# Nanobody design against a Xanthomonadales DUF2750 domain-containing protein

Target sequence: MTYALDRAQFERISSLSANARFEEFVSRTTLHQQLWGLRSANGWAVVDAEGDDCFPVWPHPDFAAAWAVGDLADCTPQAIALEAWLTRWTPGMEKDGTLVLVFPTNDDDDEGMVMSASELEDALLGAMGGR

Starting nanobody, numbered sequentially along the chain: EVQLVESGGGLVQPGGSLRLSCAASGFRYILYRDSWVRQAPGKGLEWVSYIEDVFEYINYADSVKGRFTISRDNSKNTLYLQMNSLRAEDTASYYCARSGIFDGGSPVWGQGTLVTVSS

In silico complex, binder last:
Amino acid sequence: MTYALDRAQFERISSLSANARFEEFVSRTTLHQQLWGLRSANGWAVVDAEGDDCFPVWPHPDFAAAWAVGDLADCTPQAIALEAWLTRWTPGMEKDGTLVLVFPTNDDDDEGMVMSASELEDALLGAMGGR
Amino acid sequence: EVQLVESGGGLVQPGGSLRLSCAASGFRYILYRDSWVRQAPGKGLEWVSYIEDVFEYINYADSVKGRFTISRDNSKNTLYLQMNSLRAEDTASYYCARSGIFDGGSPVWGQGTLVTVSS
């Protein structure tokens, strides 16, 4: 656990719009220098969004764990250092064409923002420069 | 054409060391999980170790922890297995395997290199 997240904070943040959750993701990820994905014995989980492979990411493992239901129930949250994300994940995902699904929830109408790895990189670097 | 080519196997005495190499070529994707898997004569496949390209996620089978070290040199596109304190039960054909880091892909396998640990 990177930072303390009680039940009231979890519920409030999970209920934010996709755009507000994106801002929360960028803020927390740059502050705590890490982000979270889902992983099983077979590798890192990706999901299909409109025909594209999207790698889901969260700022805290509790949000990732809450999303790991159904077909993803065998996955567990796994931390990714922000340095590794920027230096290795981002260039590799850009070349491989894998998109990022930022802070999805189980709300069917507001699942999460989808963007390229370089678009997310721009947001992360921008936030780091403004701190 | 995608290929993995292992080398560095041979005959070594118990307590000795060997360094295996696995040269990769022809892969389109960039984010990998690379593994070493071994097969002792007349036995099934036994997973030994893996390393993921983007991370320090290195894992070992309990039978080799503390004796074997997996590593990778991305500039040479080469996977290594340093094997120390070798035992007779380490005698096997050693294969490297590469897959993408995301779930759902099938590994590409090398042809294997034989390690014989015998006095």

All structures and binding outcomes described here are computed, not measured.

## R33F, D53E and Y57V

The combination of R33F, D53E and Y57V is predicted to weaken binding relative to the starting nanobody, which is the first reference. In the reference, binder Arg33 hydrogen-bonds to the backbone of target Ala41, despite lying near the like-charged target Arg39. Binder Asp53 forms a salt bridge with target Arg88, and binder Tyr57 rests against target Arg39. The variant cannot be placed reliably on the target, so any relief from charge repulsion seems insufficient to offset the other changes.

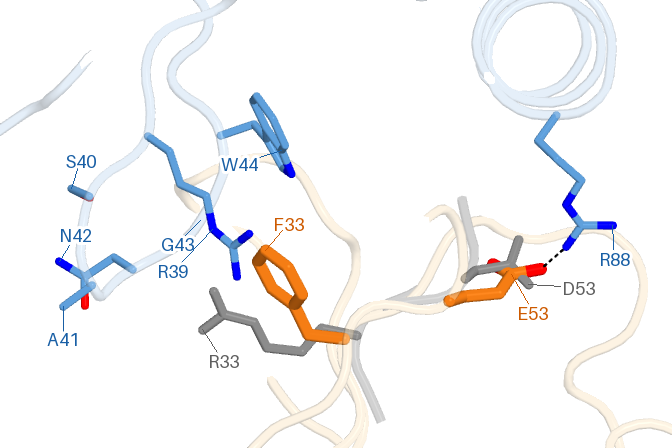
R33F and D53E with target Arg39, Ala41 and Arg88, showing old side chains in gray, new ones in orange and target residues in blue. These views use one predicted model apiece and draw its polar contacts as dashes; the text goes by what most predictions agree on, which may be fewer bonds.

## E52R, F55W and I101L

Together, E52R, F55W and I101L give a large predicted loss and no dependable pose. Binder Glu52 in CDR2 normally pairs with target Arg39 and hydrogen-bonds to target Trp44, while binder Phe55 and Ile101 lie against target Trp44 and Trp89. Replacing a salt bridge with facing positive charges is a plausible cause, although the hydrophobic swaps could also contribute.

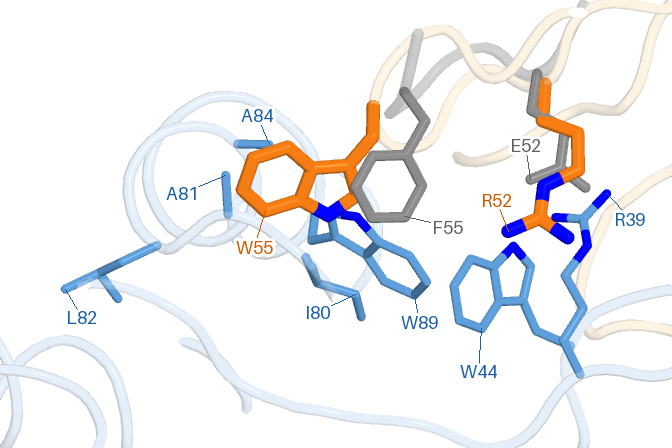
F55W and E52R overlaid on the reference pose, with target Arg39, Trp44, Ile80 and Trp89.

## L31R

L31R alone is computed to be highly unfavorable. Binder Leu31, in CDR1, sits against Gly92 in a target helix. Glycine has no side chain, so a nonpolar neighbor can come close to the helix backbone. A long, charged arginine probably suits this spot poorly, and the modelled binding mode becomes uncertain.

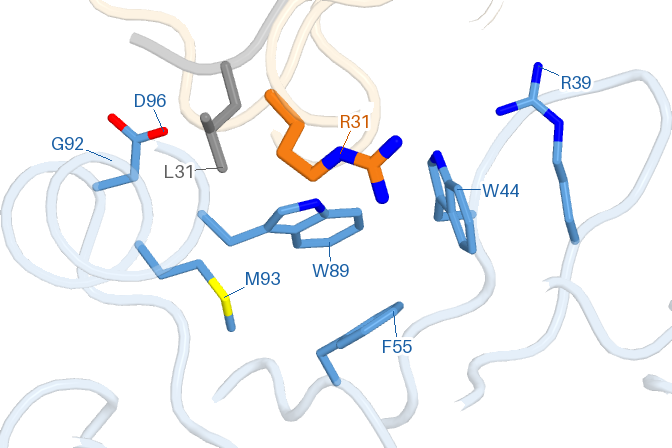
L31R overlaid on the reference pose, with target Trp89, Gly92, Met93 and Asp96.

## I30V, L31I and R33Y

The CDR1 mutations I30V, L31I and R33Y are predicted to weaken binding greatly. Binder Ile30 and Leu31 both touch target Gly92 in the reference, and the Ile30 backbone hydrogen-bonds to target Asp96. Valine and isoleucine keep these positions hydrophobic but alter their shape, while tyrosine replaces the arginine that bonds to target Ala41. With no reliable pose, their effects cannot be separated.

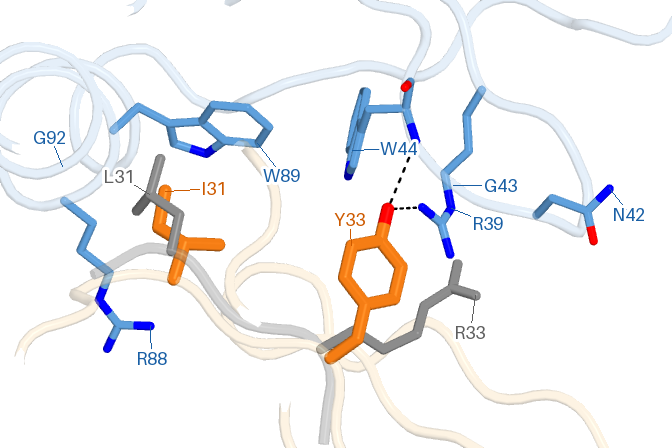
L31I and R33Y with target Arg39, Trp44, Trp89 and Gly92.

## Y29R, Y50F and D103Y

Combining Y29R, Y50F and D103Y brings a predicted loss, and the variant's position on the target is unclear. Binder Tyr29 only grazes target Asp96. Y50F removes the hydroxyl that can hydrogen-bond to target Arg39, and D103Y puts a large ring where binder Asp103 fits against target Asn42 and Gly43. Either change might matter, but neither is isolated.

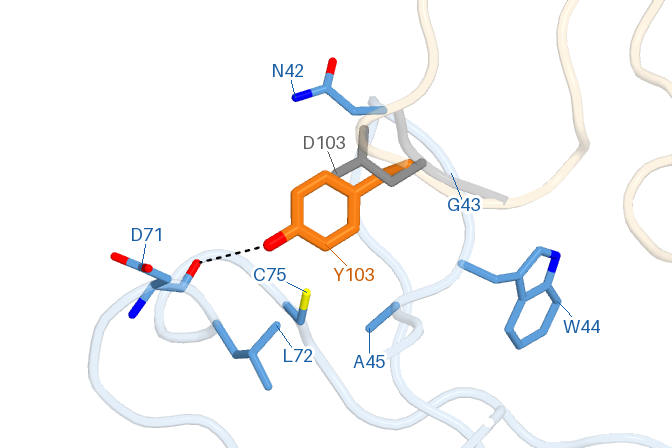
D103Y with target Asn42, Gly43, Trp44 and Ala45.

## L31D

With L31D, predicted binding weakens sharply and no convincing pose emerges. Aspartate puts a negative charge in place of the binder leucine that covers target Gly92, near the acidic target Asp96. Since arginine also fares badly, the likely need here is nonpolar contact rather than either charge.

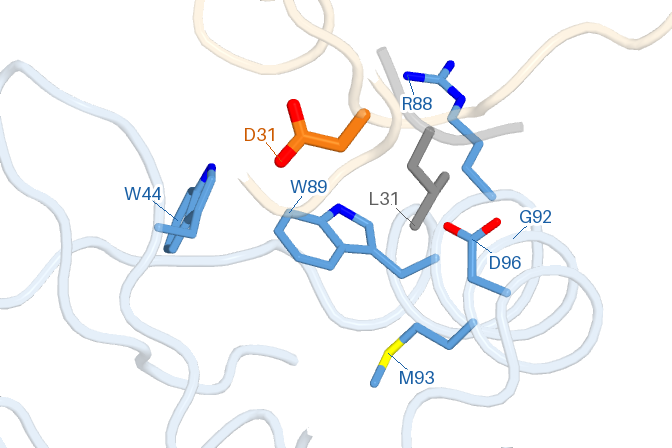
L31D with target Trp89, Gly92, Met93 and Asp96.

## L31W and F102L

The pair L31W and F102L is computed to be very unfavorable, leaving the complex poorly defined. Binder Phe102 in CDR3 normally nestles among target Trp44, Val46, Phe55, Trp89 and Thr98. Leucine may underfill this largely hydrophobic pocket, while tryptophan at binder position 31 may be too bulky beside target Gly92.

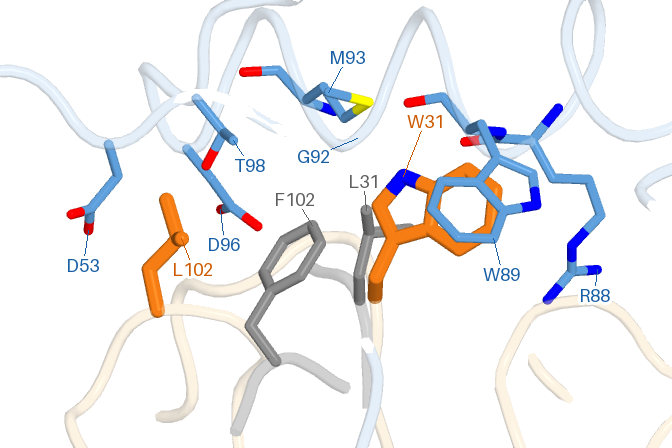
F102L and L31W overlaid on the reference pose, with target Trp89, Gly92, Met93 and Thr98.

## E52K, I101T and D103N

For E52K, I101T and D103N together, the predicted loss is large. Lysine reverses the charge facing target Arg39, and threonine offers less nonpolar surface to target Trp44 and Trp89. Asparagine could in principle keep the backbone bond from binder position 103 to target Trp44, but there is no trustworthy pose to check.

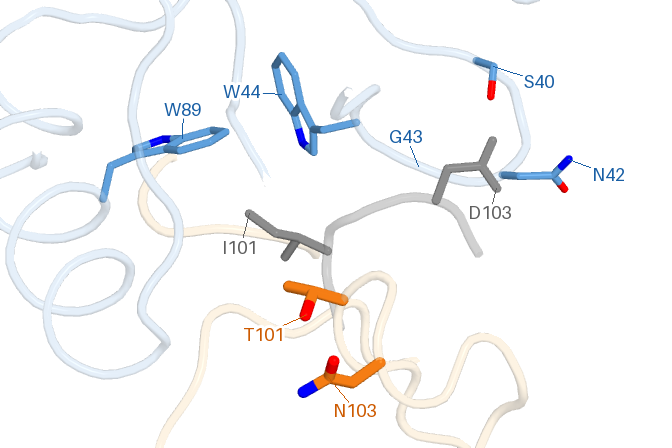
D103N and I101T overlaid on the reference pose, with target Asn42, Gly43, Trp44 and Trp89.

## D103I

D103I by itself is predicted to strengthen binding. Like the aspartate, binder Ile103 touches target Asn42 and Gly43 and keeps the backbone-to-backbone hydrogen bond with target Trp44. It now also packs against Trp44, and binder Phe55 gains contact with target Gln78. Aspartate has no salt bridge here, so a nonpolar side chain probably covers this loop at less cost in shed water. This variant becomes the reference.

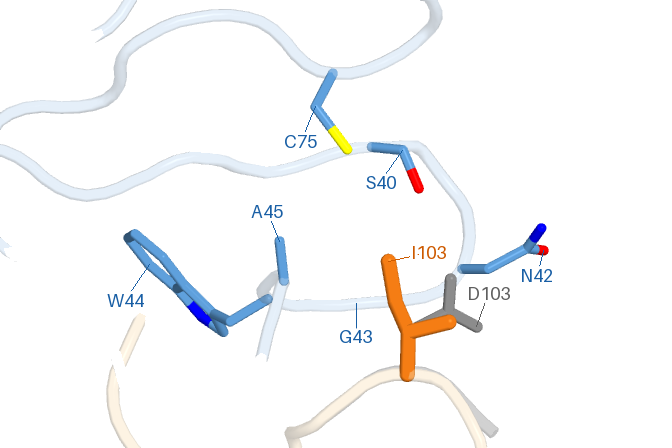
D103I with target Asn42, Gly43, Trp44 and Ala45.

## I30Y and L31V

I30Y with L31V is predicted to weaken binding severely. In the new reference, binder Ile30 touches target Gly92 and Lys95, binder Leu31 touches target Gly92 and Met93, and both backbones bond to target Asp96. A larger ring at 30 and a shorter branch at 31 may upset this fit, though the variant's placement is too uncertain to tell.

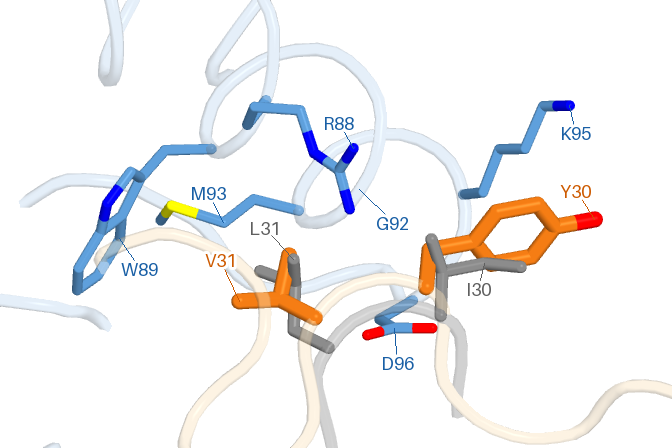
I30Y and L31V with target Gly92, Met93, Lys95 and Asp96.

## I101E

The single mutation I101E produces a large predicted loss, with no reliable binding mode. Binder Ile101 lies against target Trp44 and Trp89 and pairs its backbone with that of Trp44. Glutamate could offer the same backbone bond, so the likely problem is placing a charge against these aromatic rings.

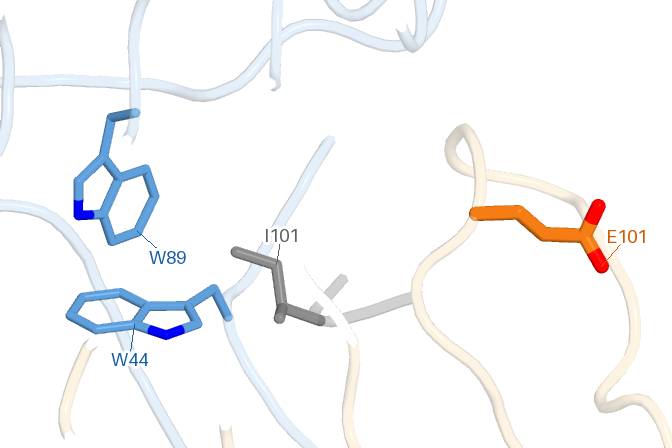
I101E overlaid on the reference pose, with target Trp44 and Trp89.

## R28T and I30G

R28T and I30G together are computed to be favorable. Binder position 28 trades a faint contact with target Asp96 for one with target Lys95. Binder Gly30 gives up the isoleucine's contacts with target Gly92 and Lys95 but keeps the backbone bond to Asp96, and binder Leu31 gains contact with target Trp89. Glycine may let CDR1 settle more snugly, although neither mutation is tested alone. Both join the reference.

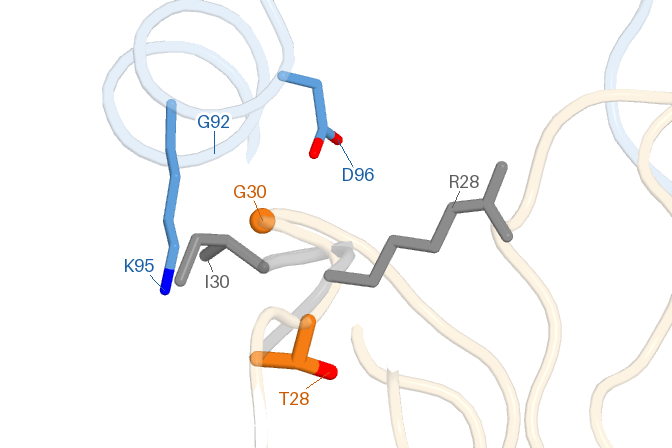
I30G and R28T with target Gly92, Lys95 and Asp96.

## L31I and I101Y

Pairing L31I with I101Y gives a steep predicted loss and an uncertain pose. Binder Leu31 now lies along target Arg88, Trp89 and Gly92, where isoleucine's branch close to the backbone may fit less well. Tyrosine at binder position 101 could also crowd target Trp44 and Trp89.

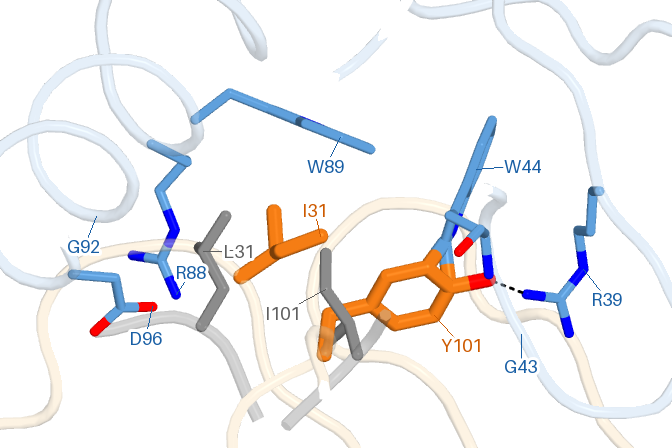
I101Y and L31I with target Trp44, Arg88, Trp89 and Gly92.

## F102I and I103Y

The CDR3 mutations F102I and I103Y are computed to be strongly unfavorable. Binder Ile102 retains only target Val46 from the pocket that phenylalanine fills. Binder Tyr103 merely brushes target Asn42 and Val46, and the backbone bond to target Trp44 disappears. The loop appears to lose its grip on Trp44, though either mutation could be responsible.

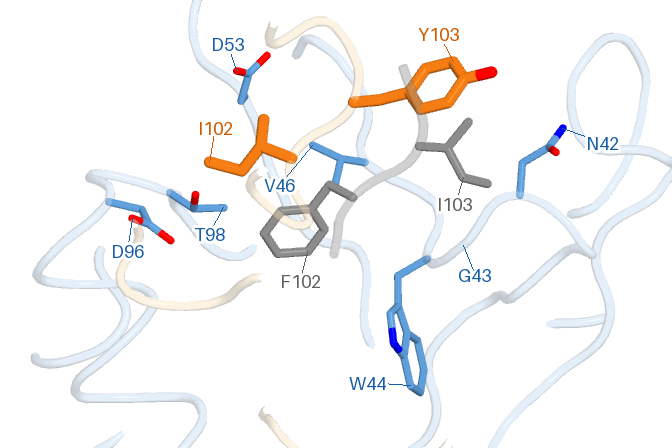
I103Y and F102I with target Asn42, Trp44, Val46 and Thr98.

## F55D

F55D leaves predicted binding about the same, and the reference is kept. By this stage, binder Phe55 packs only against target Trp44. Aspartate loses that contact and lies loosely near target Ala79, Ile80, Ala84 and Trp89. The ring therefore seems dispensable in this design.

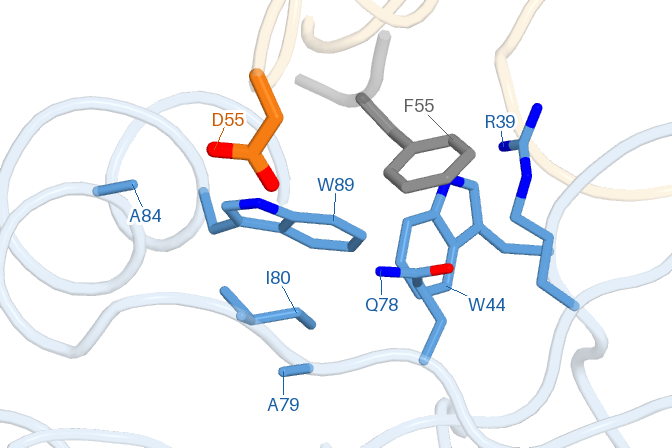
F55D with target Trp44, Ala79, Ile80, Ala84 and Trp89.

## L31Y, Y50M and D53N

Taken together, L31Y, Y50M and D53N are predicted to weaken binding greatly, with no clear pose. Binder Tyr50 has only a marginal contact with target Arg39 to lose. Asparagine removes the charge that binder Asp53 pairs with target Arg88, and tyrosine adds bulk where binder Leu31 meets the target helix. Their individual contributions are unresolved.

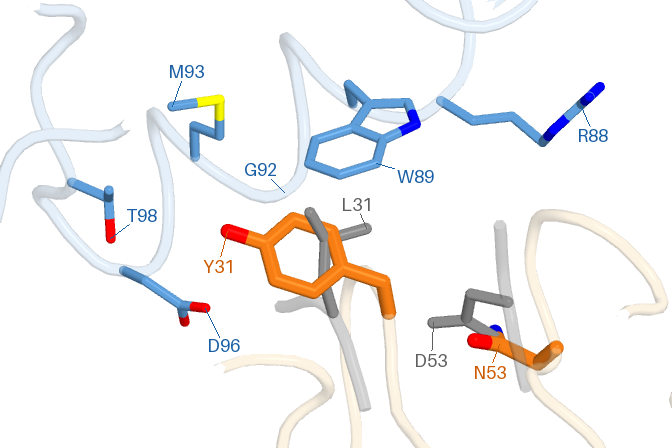
L31Y and D53N with target Arg88, Trp89, Gly92 and Asp96.

## D53S, F55D and G105S

The combination of D53S, F55D and G105S yields a predicted gain and becomes the reference. Binder Ser53 only skims target Arg88, and binder Asp55 takes over the salt bridge, giving up the ring's contact with target Trp44. Binder position 105 makes no lasting target contact before or after, and binder Phe102 loses touch with target Trp89. Because F55D alone is neutral, removing Asp53 may free Arg88 for its new partner, but an indirect effect of G105S cannot be excluded.

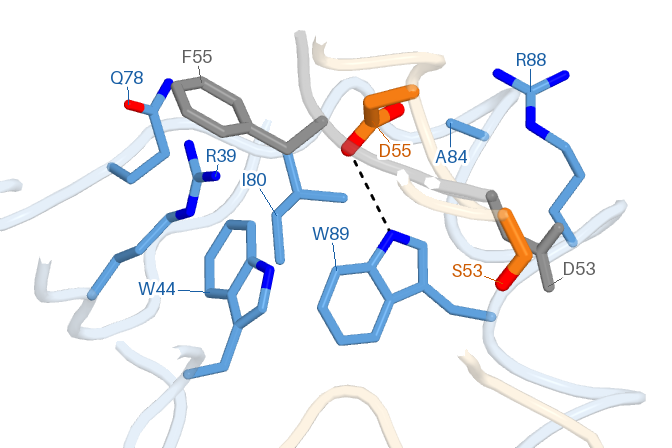
F55D and D53S with target Trp44, Arg88 and Trp89.

## E52G

E52G is computed to be highly unfavorable and is not kept. Glycine loses the salt bridge to target Arg39 and the hydrogen bond to target Trp44. Binder Arg33 also loses its bond to target Ala41, binder Asp55 its bridge to target Arg88, and binder Tyr57 its contact with target Trp44. Glu52 thus appears to organize the surrounding interface, consistent with the losses in variants carrying arginine or lysine here.

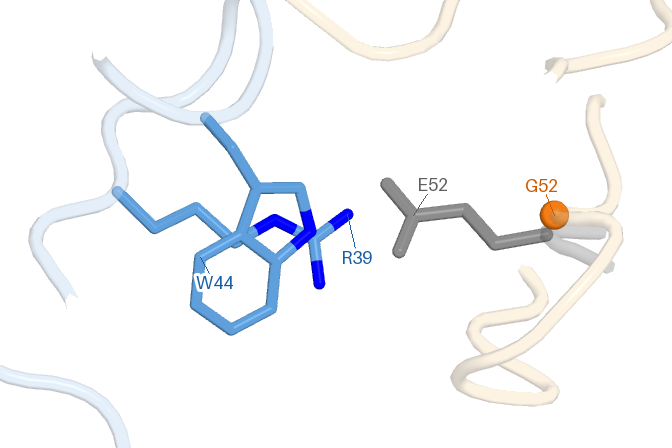
E52G with target Arg39 and Trp44.

## The resulting design

The best design carries R28T, I30G, D53S, F55D, D103I and G105S. It is predicted to bind far better than the starting nanobody, and its interface is modelled with moderate confidence.

Final sequence: EVQLVESGGGLVQPGGSLRLSCAASGFTYGLYRDSWVRQAPGKGLEWVSYIESVDEYINYADSVKGRFTISRDNSKNTLYLQMNSLRAEDTASYYCARSGIFIGSSPVWGQGTLVTVSS

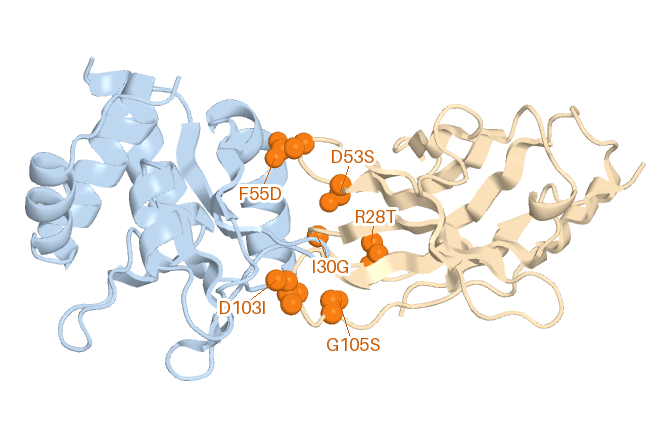
The final complex, with the target in pale blue, the binder in pale orange and side chains that differ from the start as orange spheres.

## What the predictions favor

Around target Trp44, the predictions favor a hydrophobic CDR3. Binder Ile101 and Ile103 pack against Trp44 and pair with its backbone, while binder Phe102 fills the pocket beside target Val46, Phe55 and Thr98.

The target's arginines favor acidic partners in CDR2. Binder Glu52 pairs with target Arg39, supported by binder Tyr50 and Tyr57. Target Arg88 pairs with an aspartate at binder position 53 or, in the best design, 55.

Along the target helix, the predictions favor binder Leu31 against Trp89, Gly92 and Met93, with CDR1 backbone bonds to target Lys95 and Asp96. Binder position 30 can do without a side chain, at least alongside Thr28.

The clearest things to avoid are a charge at binder position 31, glutamate at 101 and removal of the Glu52 side chain. Variants with other hydrophobic residues at 31 or 101, aliphatic residues at 102 or tyrosine at 103 are also disfavored, though each carries additional mutations.